The binder covers a mostly helical patch on an arsenate reductase-like glutaredoxin family protein from Cytophagales. One target helix forms the middle of the patch, flanked by a loop and a second helix. All structures and binding effects described here are computed, not measured.

Target sequence: MLSEGEFLFIYNSNQLEDKRARGYAITIDKLKINEIDIHKDHLTPKQIAEIADILDVSIGDLYREGSRSAYEQFTDEELIKVLAQDASKMRTPIVLSKEASFFVGSSFELIKEKLETYEIQEEHANKSER

Starting binder, an 87-residue minibinder: SKLEKKLDKIIDKMTEDSGDKEMKDAKKTAEKLISKYKKRKDIEVLAEVAVDLAEQYKKARDKGGDKKVMVLFRVLAVVLFEDLEKQ

The binder's third and fourth helices lie against target Arg20, Arg22, Gly23, Tyr24, Ile26, Thr27 and Asp29. Each variant makes substitutions in the template, the best binder so far, and they are carried forward only if the variant is predicted to improve on it.

## Variant 1

The substitution is glutamate 85 to valine, in helix 4, where the glutamate grazes target Phe108 and Lys112. It is predicted to weaken binding. No reliable pose emerges, but losing a negative charge near the lysine may matter.

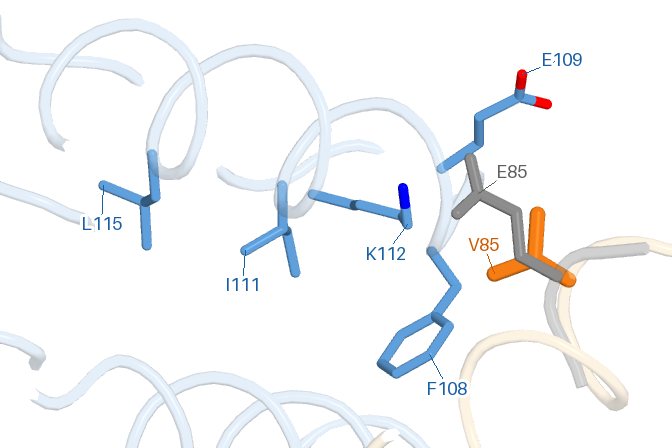
Glutamate 85 to valine beside target Phe108 and Lys112, with the old side chain gray, the new one orange and target residues blue. Each close-up shows one of several predicted models, with close polar atoms joined by dashes; the text follows the consensus of the predictions, so the two can differ.

## Variant 2

Aspartate 8 to glutamate, at a site without steady target contact, accompanies phenylalanine 81 to leucine, whose ring rests on target Gly23, Tyr24 and Thr27. In their presence, predicted binding appears diminished. The pose is uncertain; leucine may cover less of this surface than a ring, though neither substitution is isolated.

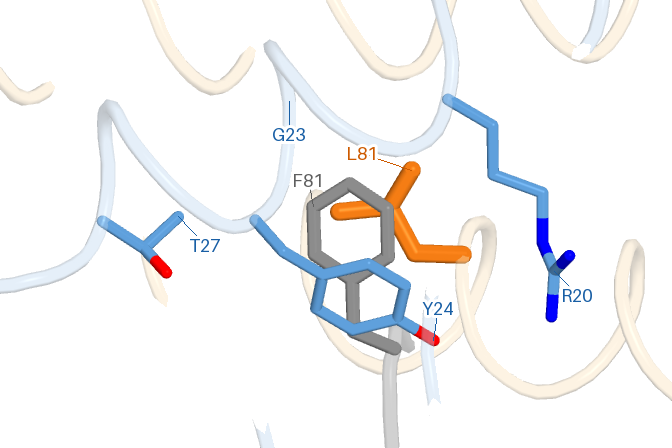
Phenylalanine 81 to leucine, with target Gly23, Tyr24 and Thr27.

## Variant 3

Alanine 54 to glycine removes a helix 3 methyl group lying against target Gly23 and Ile26. There is reason to expect that this makes binding weaker. The binder cannot be placed with confidence. The methyl probably fills the hollow over the target's glycine and steadies its own helix.

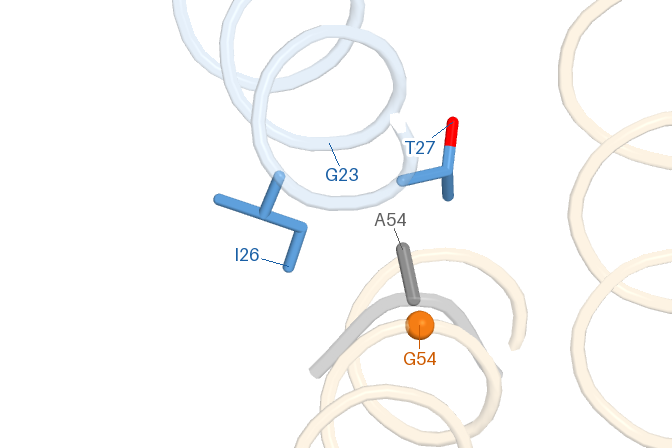
Alanine 54 to glycine, with target Gly23 and Ile26.

## Variant 4

This variant combines glutamate 55 to glutamine, arginine 61 to phenylalanine and arginine 74 to isoleucine. Glu55 forms a salt bridge with target Arg22, and Arg61 hydrogen-bonds to the backbone of target Ile26. Arg74 hydrogen-bonds to the backbone of target Thr27 and lies against target Asp29, pairing with its charge. With all three in place, computed binding falls. No dependable pose results. The new side chains cannot form salt bridges, a plausible shared cause.

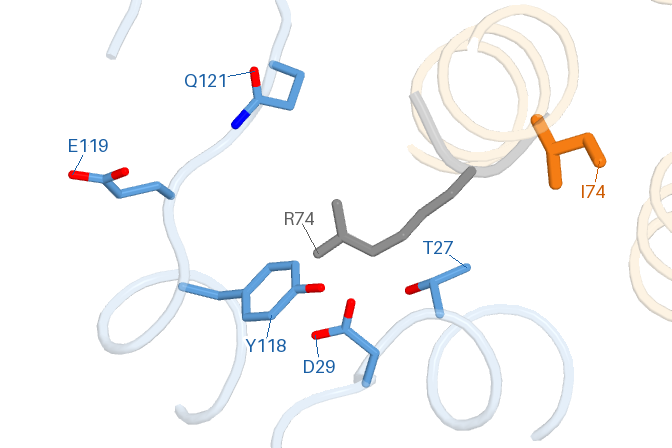
Arginine 74 to isoleucine, laid onto the template's pose near target Thr27 and Asp29.

## Variant 5

Isoleucine 10 to methionine alters a residue with no lasting target contact, while valine 78 to alanine shortens one that leans on target Thr27. The pair is predicted to weaken binding. The docking is unresolved; alanine may fall short of the threonine, or methionine may disturb the binder's fold.

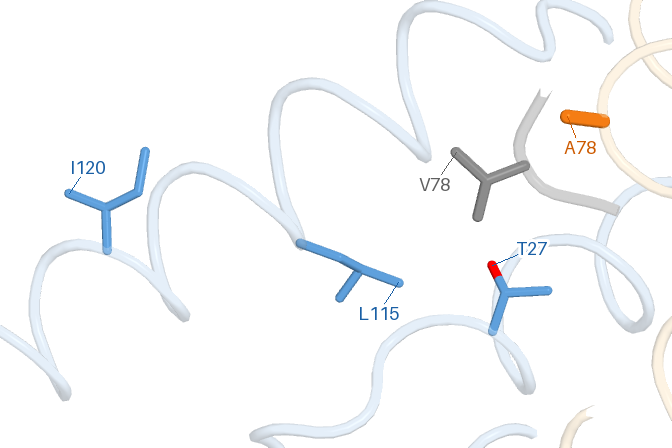
Valine 78 to alanine, with target Thr27.

## Variant 6

Alanine 77 to proline changes a helix 4 residue that only brushes target Thr27. In its presence, modelled binding appears diminished, and no clear pose is found. Proline lacks the backbone hydrogen a helix needs, so it probably distorts this contact helix.

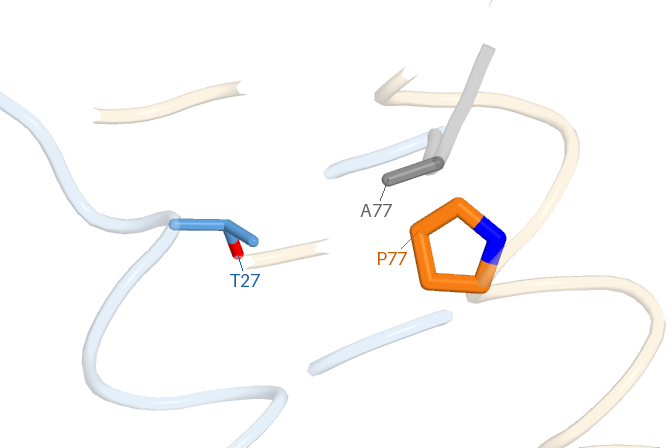
Alanine 77 to proline, with target Thr27.

## Variant 7

Valine 78 to threonine trades a methyl for a hydroxyl in the side chain resting on target Thr27. There is reason to expect weaker binding. The shapes are similar, and with no trustworthy pose, the contacts leave the loss unexplained.

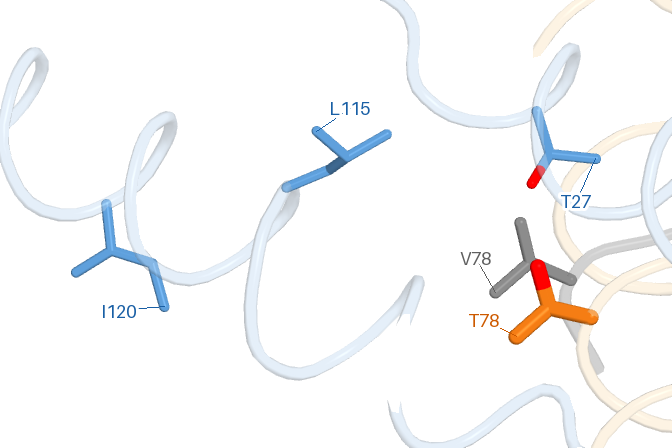
Valine 78 to threonine, with target Thr27.

## Variant 8

Lysine 58 to histidine replaces a helix 3 residue that lies on target Ile26, close to the like charge of target Arg22. With histidine in place, predicted binding falls. The binder's placement is doubtful. The lysine's flexible carbon chain may be worth more against the isoleucine than any relief from repulsion.

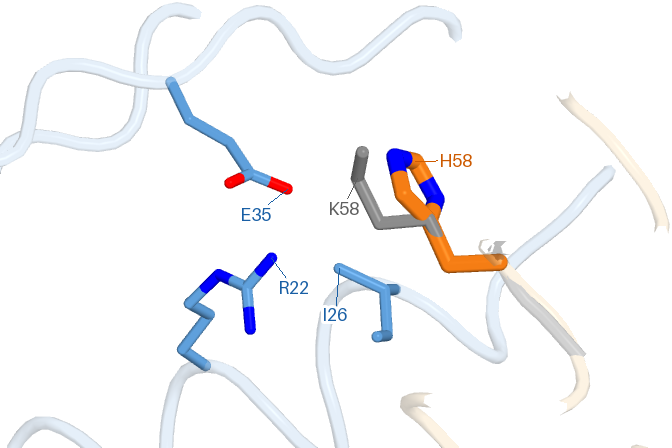
Lysine 58 to histidine, laid onto the template's pose near target Arg22 and Ile26.

## Variant 9

Lysine 6 to methionine, at a site making no steady contact, joins glutamate 85 to threonine, at the fringe of target Phe108 and Lys112. Together they are predicted to weaken binding. No firm pose emerges. Losing the charge at 85 may again contribute, though it is not isolated here.

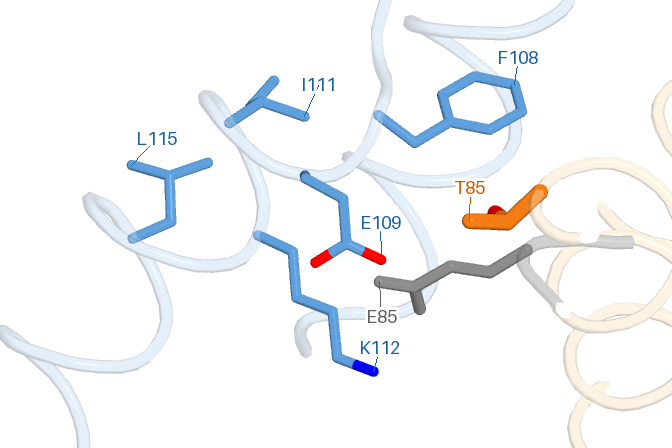
Glutamate 85 to threonine, with target Phe108 and Lys112.

## Variant 10

Phenylalanine 81 to leucine comes with glutamate 85 to leucine. The ring covers target Gly23, Tyr24 and Thr27, and the acid skims target Phe108 and Lys112. With both leucines present, computed binding appears diminished and the pose is unsettled. Added aliphatic surface seems a poor trade for the ring and the charge.

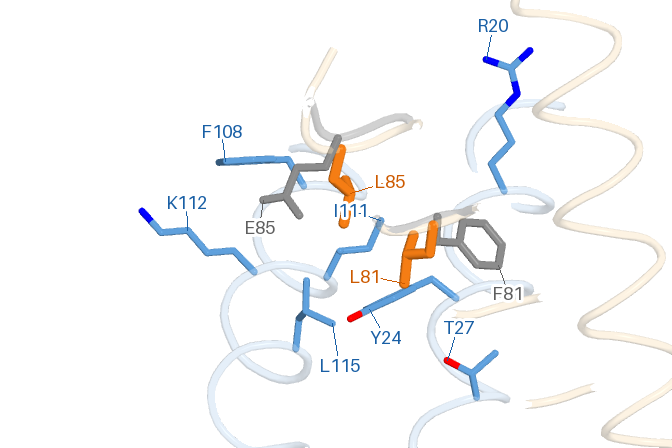
Phenylalanine 81 to leucine and glutamate 85 to leucine, laid onto the template's pose near target Tyr24, Phe108 and Lys112.

## Variant 11

The substitutions are glutamate 55 to leucine, phenylalanine 81 to glycine and glutamate 82 to lysine. Glu55 pairs with target Arg22, Phe81 covers target Gly23, Tyr24 and Thr27, and Glu82 has no steady partner. There is reason to expect that they make binding weaker. No convincing pose remains, plausibly because a salt bridge and a large packing group disappear together.

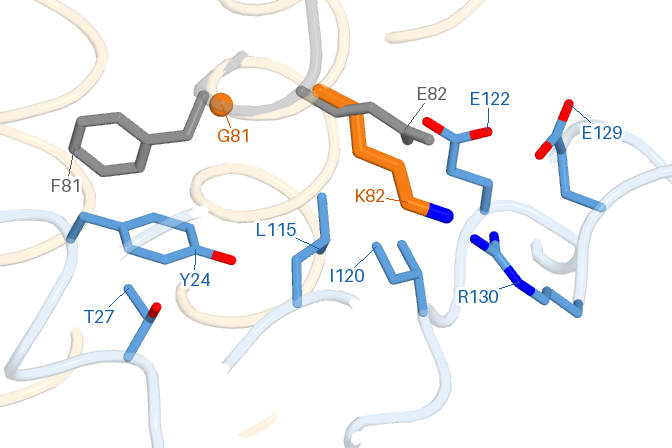
Phenylalanine 81 to glycine and glutamate 82 to lysine, laid onto the template's pose near target Tyr24 and Thr27.

## Variant 12

Alanine 47 to glycine removes a helix 3 methyl that presses on target Arg20. With glycine in place, predicted binding rises, and this variant becomes the template. Gly47 only grazes the arginine, and the extra room may let the binder settle differently. Its Phe81 now reaches target Arg20 and Phe108, and its Glu85 forms a salt bridge with target Lys112.

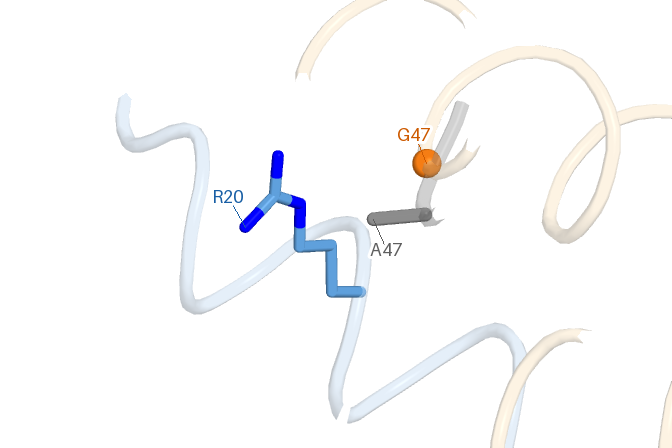
Alanine 47 to glycine, with target Arg20.

## Variant 13

This variant carries glutamate 44 to glutamine, alanine 54 to tyrosine and lysine 58 to alanine. Glu44 brushes target Leu16 and Arg20, Ala54 sits against target Gly23 and Ile26, and Lys58 also lies on that isoleucine. The combination is predicted to weaken binding greatly, leaving no reliable pose. Tyrosine probably crowds a methyl-sized space, though the other substitutions may share the cost.

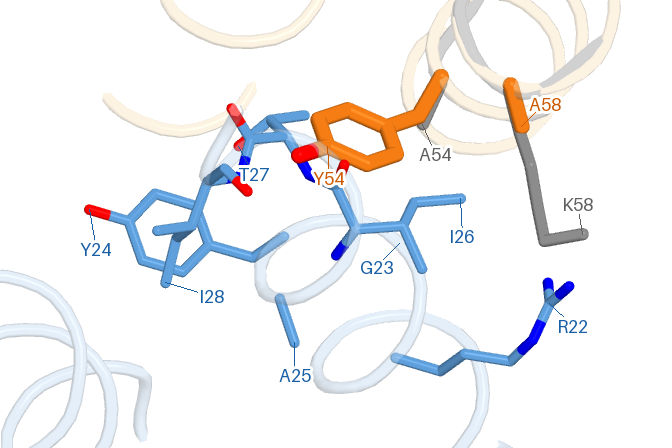
Alanine 54 to tyrosine and lysine 58 to alanine, laid onto the template's pose near target Gly23 and Ile26.

## Variant 14

Glutamate 44 to arginine, glutamine 56 to histidine and phenylalanine 81 to leucine come together. Glu44 skims target Leu16 and Arg20, Gln56 makes no steady contact, and Phe81 nestles among target Arg20, Gly23, Tyr24 and Phe108. In their presence, modelled binding appears sharply diminished. The pose is uncertain; a positive charge near the target's arginine could compound the loss of the ring.

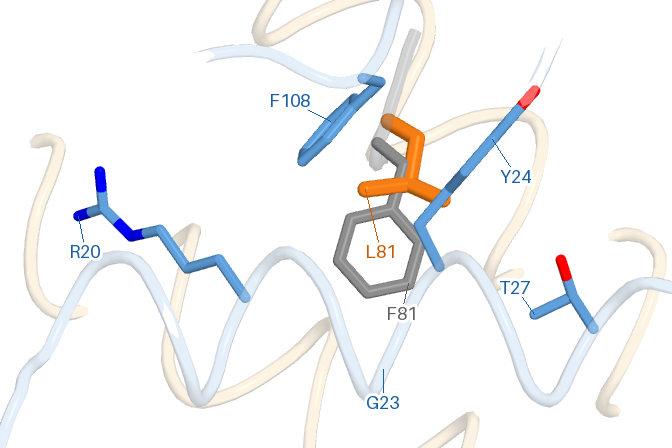
Phenylalanine 81 to leucine, laid onto the template's pose near target Arg20, Tyr24 and Phe108.

## Variant 15

Glutamate 85 to isoleucine replaces a residue that rests on target Phe108 and pairs with target Lys112. There is reason to expect that it makes binding weaker. Isoleucine contacts target Phe108 and Glu109, but the salt bridge is gone, as is binder Arg61's hydrogen bond to the backbone of target Ile26. Nonpolar contact apparently does not repay those losses.

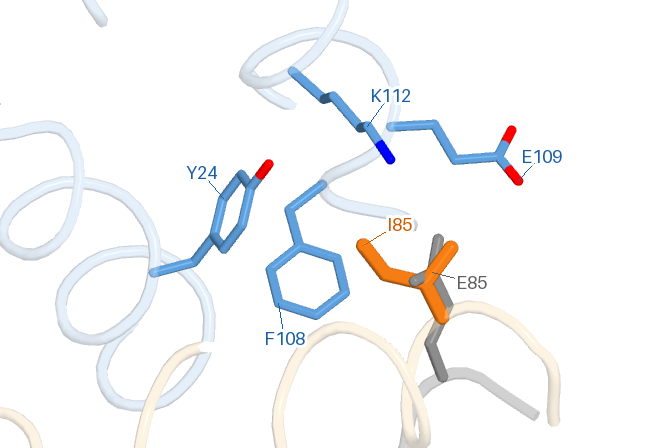
Glutamate 85 to isoleucine, with target Phe108, Glu109 and Lys112.

## Variant 16

Arginine 74 to lysine alters a side chain that, in this template, hydrogen-bonds to the backbone of target Thr27. With lysine in place, computed binding falls. Lysine forms a salt bridge with target Asp29 instead, suggesting that arginine's broad tip offers something beyond charge.

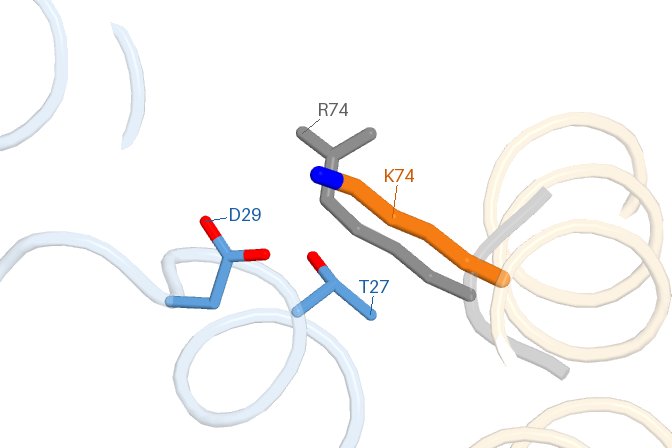
Arginine 74 to lysine, with target Thr27 and Asp29.

## Variant 17

Valine 71 to lysine and aspartate 83 to glutamate change helix 4 residues that lack steady target contacts. The pair is predicted to strengthen binding, and both enter the template. Neither new residue engages the target steadily, so contacts do not explain the gain. Both favor helices more than their predecessors, which may help.

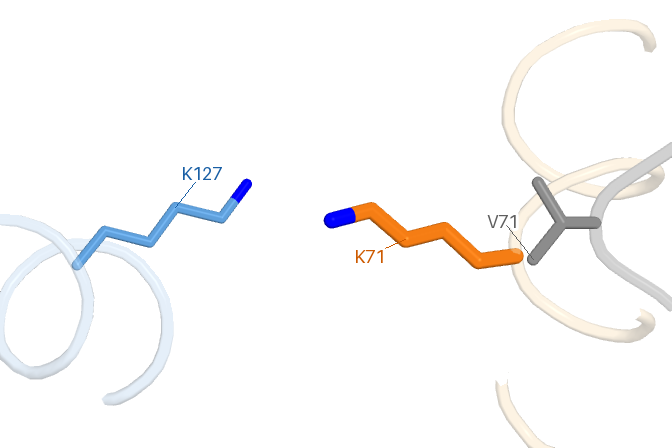
Valine 71 to lysine, with target Lys127.

## Variant 18

The substitutions are lysine 9 to arginine, tyrosine 57 to leucine and methionine 70 to glutamine. Only Tyr57, in helix 3, steadily touches the target, at Ile26 and Thr27. In their presence, predicted binding appears enhanced, and all three join the template. Leu57 keeps the isoleucine contact, while Arg9 and Gln70 find no steady partner. Binder Arg61 gains a salt bridge with target Asp29, and binder Arg74 settles against target Thr27. The smaller leucine may make room for this, but no variant isolates it.

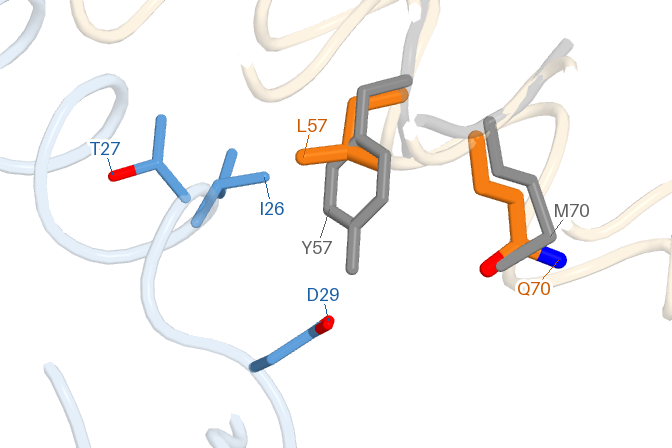
Tyrosine 57 to leucine and methionine 70 to glutamine, with target Ile26, Thr27 and Asp29.

## Variant 19

Valine 78 to glutamate puts a charge on the residue leaning against target Thr27. There is reason to expect that this makes binding neither appreciably stronger nor weaker, and the template keeps valine. Glutamate still contacts the threonine, perhaps through its carbon stem.

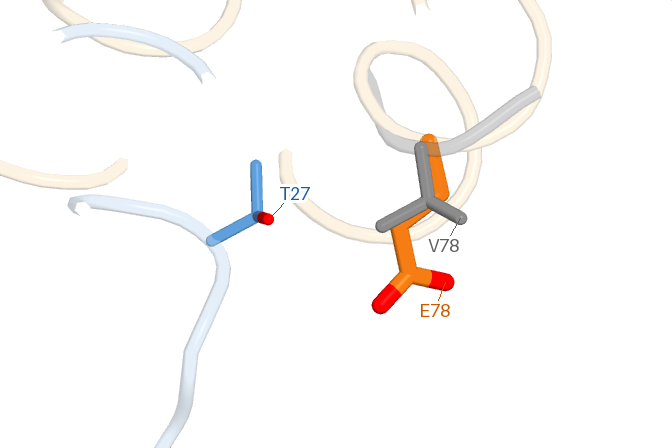
Valine 78 to glutamate, with target Thr27.

## The resulting binder

The best design is variant 18, which carries Arg9, Gly47, Leu57, Gln70, Lys71 and Glu83. Its interface is confidently modelled, and its predicted binding is far better than the starting binder's.

Final sequence: SKLEKKLDRIIDKMTEDSGDKEMKDAKKTAEKLISKYKKRKDIEVLGEVAVDLAEQLKKARDKGGDKKVQKLFRVLAVVLFEELEKQ

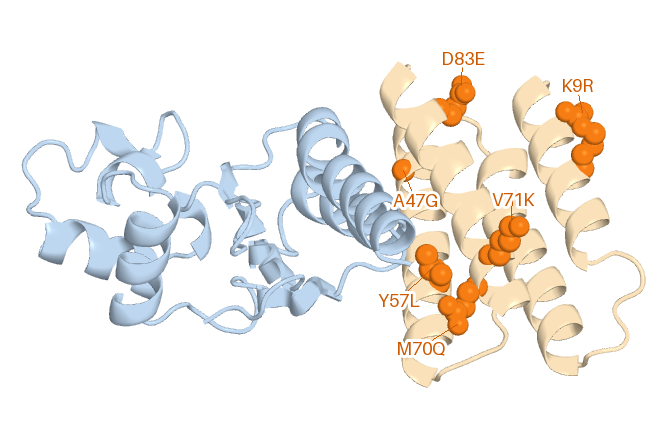
The final complex, with the target pale blue, the binder pale orange and side chains that differ from the start as orange spheres.

## What the predictions favor

The predictions favor close packing along the target's central helix. The binder keeps an aromatic ring at 81, spanning target Arg20, Gly23, Tyr24, Thr27 and Phe108, and a methyl at 54 over target Gly23. Binder Leu57 and Lys58 cover target Ile26. Binder Val51 and Leu84 meet target Arg20, beside which glycine is preferred to alanine at 47. Valine at 78 rests on target Thr27, and glutamate does about as well in the final template.

Around this core, the predictions favor complementary charges: binder Glu85 for target Lys112, binder Glu55 for target Arg22, and binder Arg61 for target Asp29 and the backbone of Ile26. Arginine is preferred to lysine at 74. The support for 55, 61 and 81 comes only from contacts and combined substitutions.

The predictions argue against removing the acid at 85, shrinking the ring at 81, and making 54 smaller or much bulkier. They also disfavor histidine at 58, threonine at 78 and proline at 77 within the contact helix.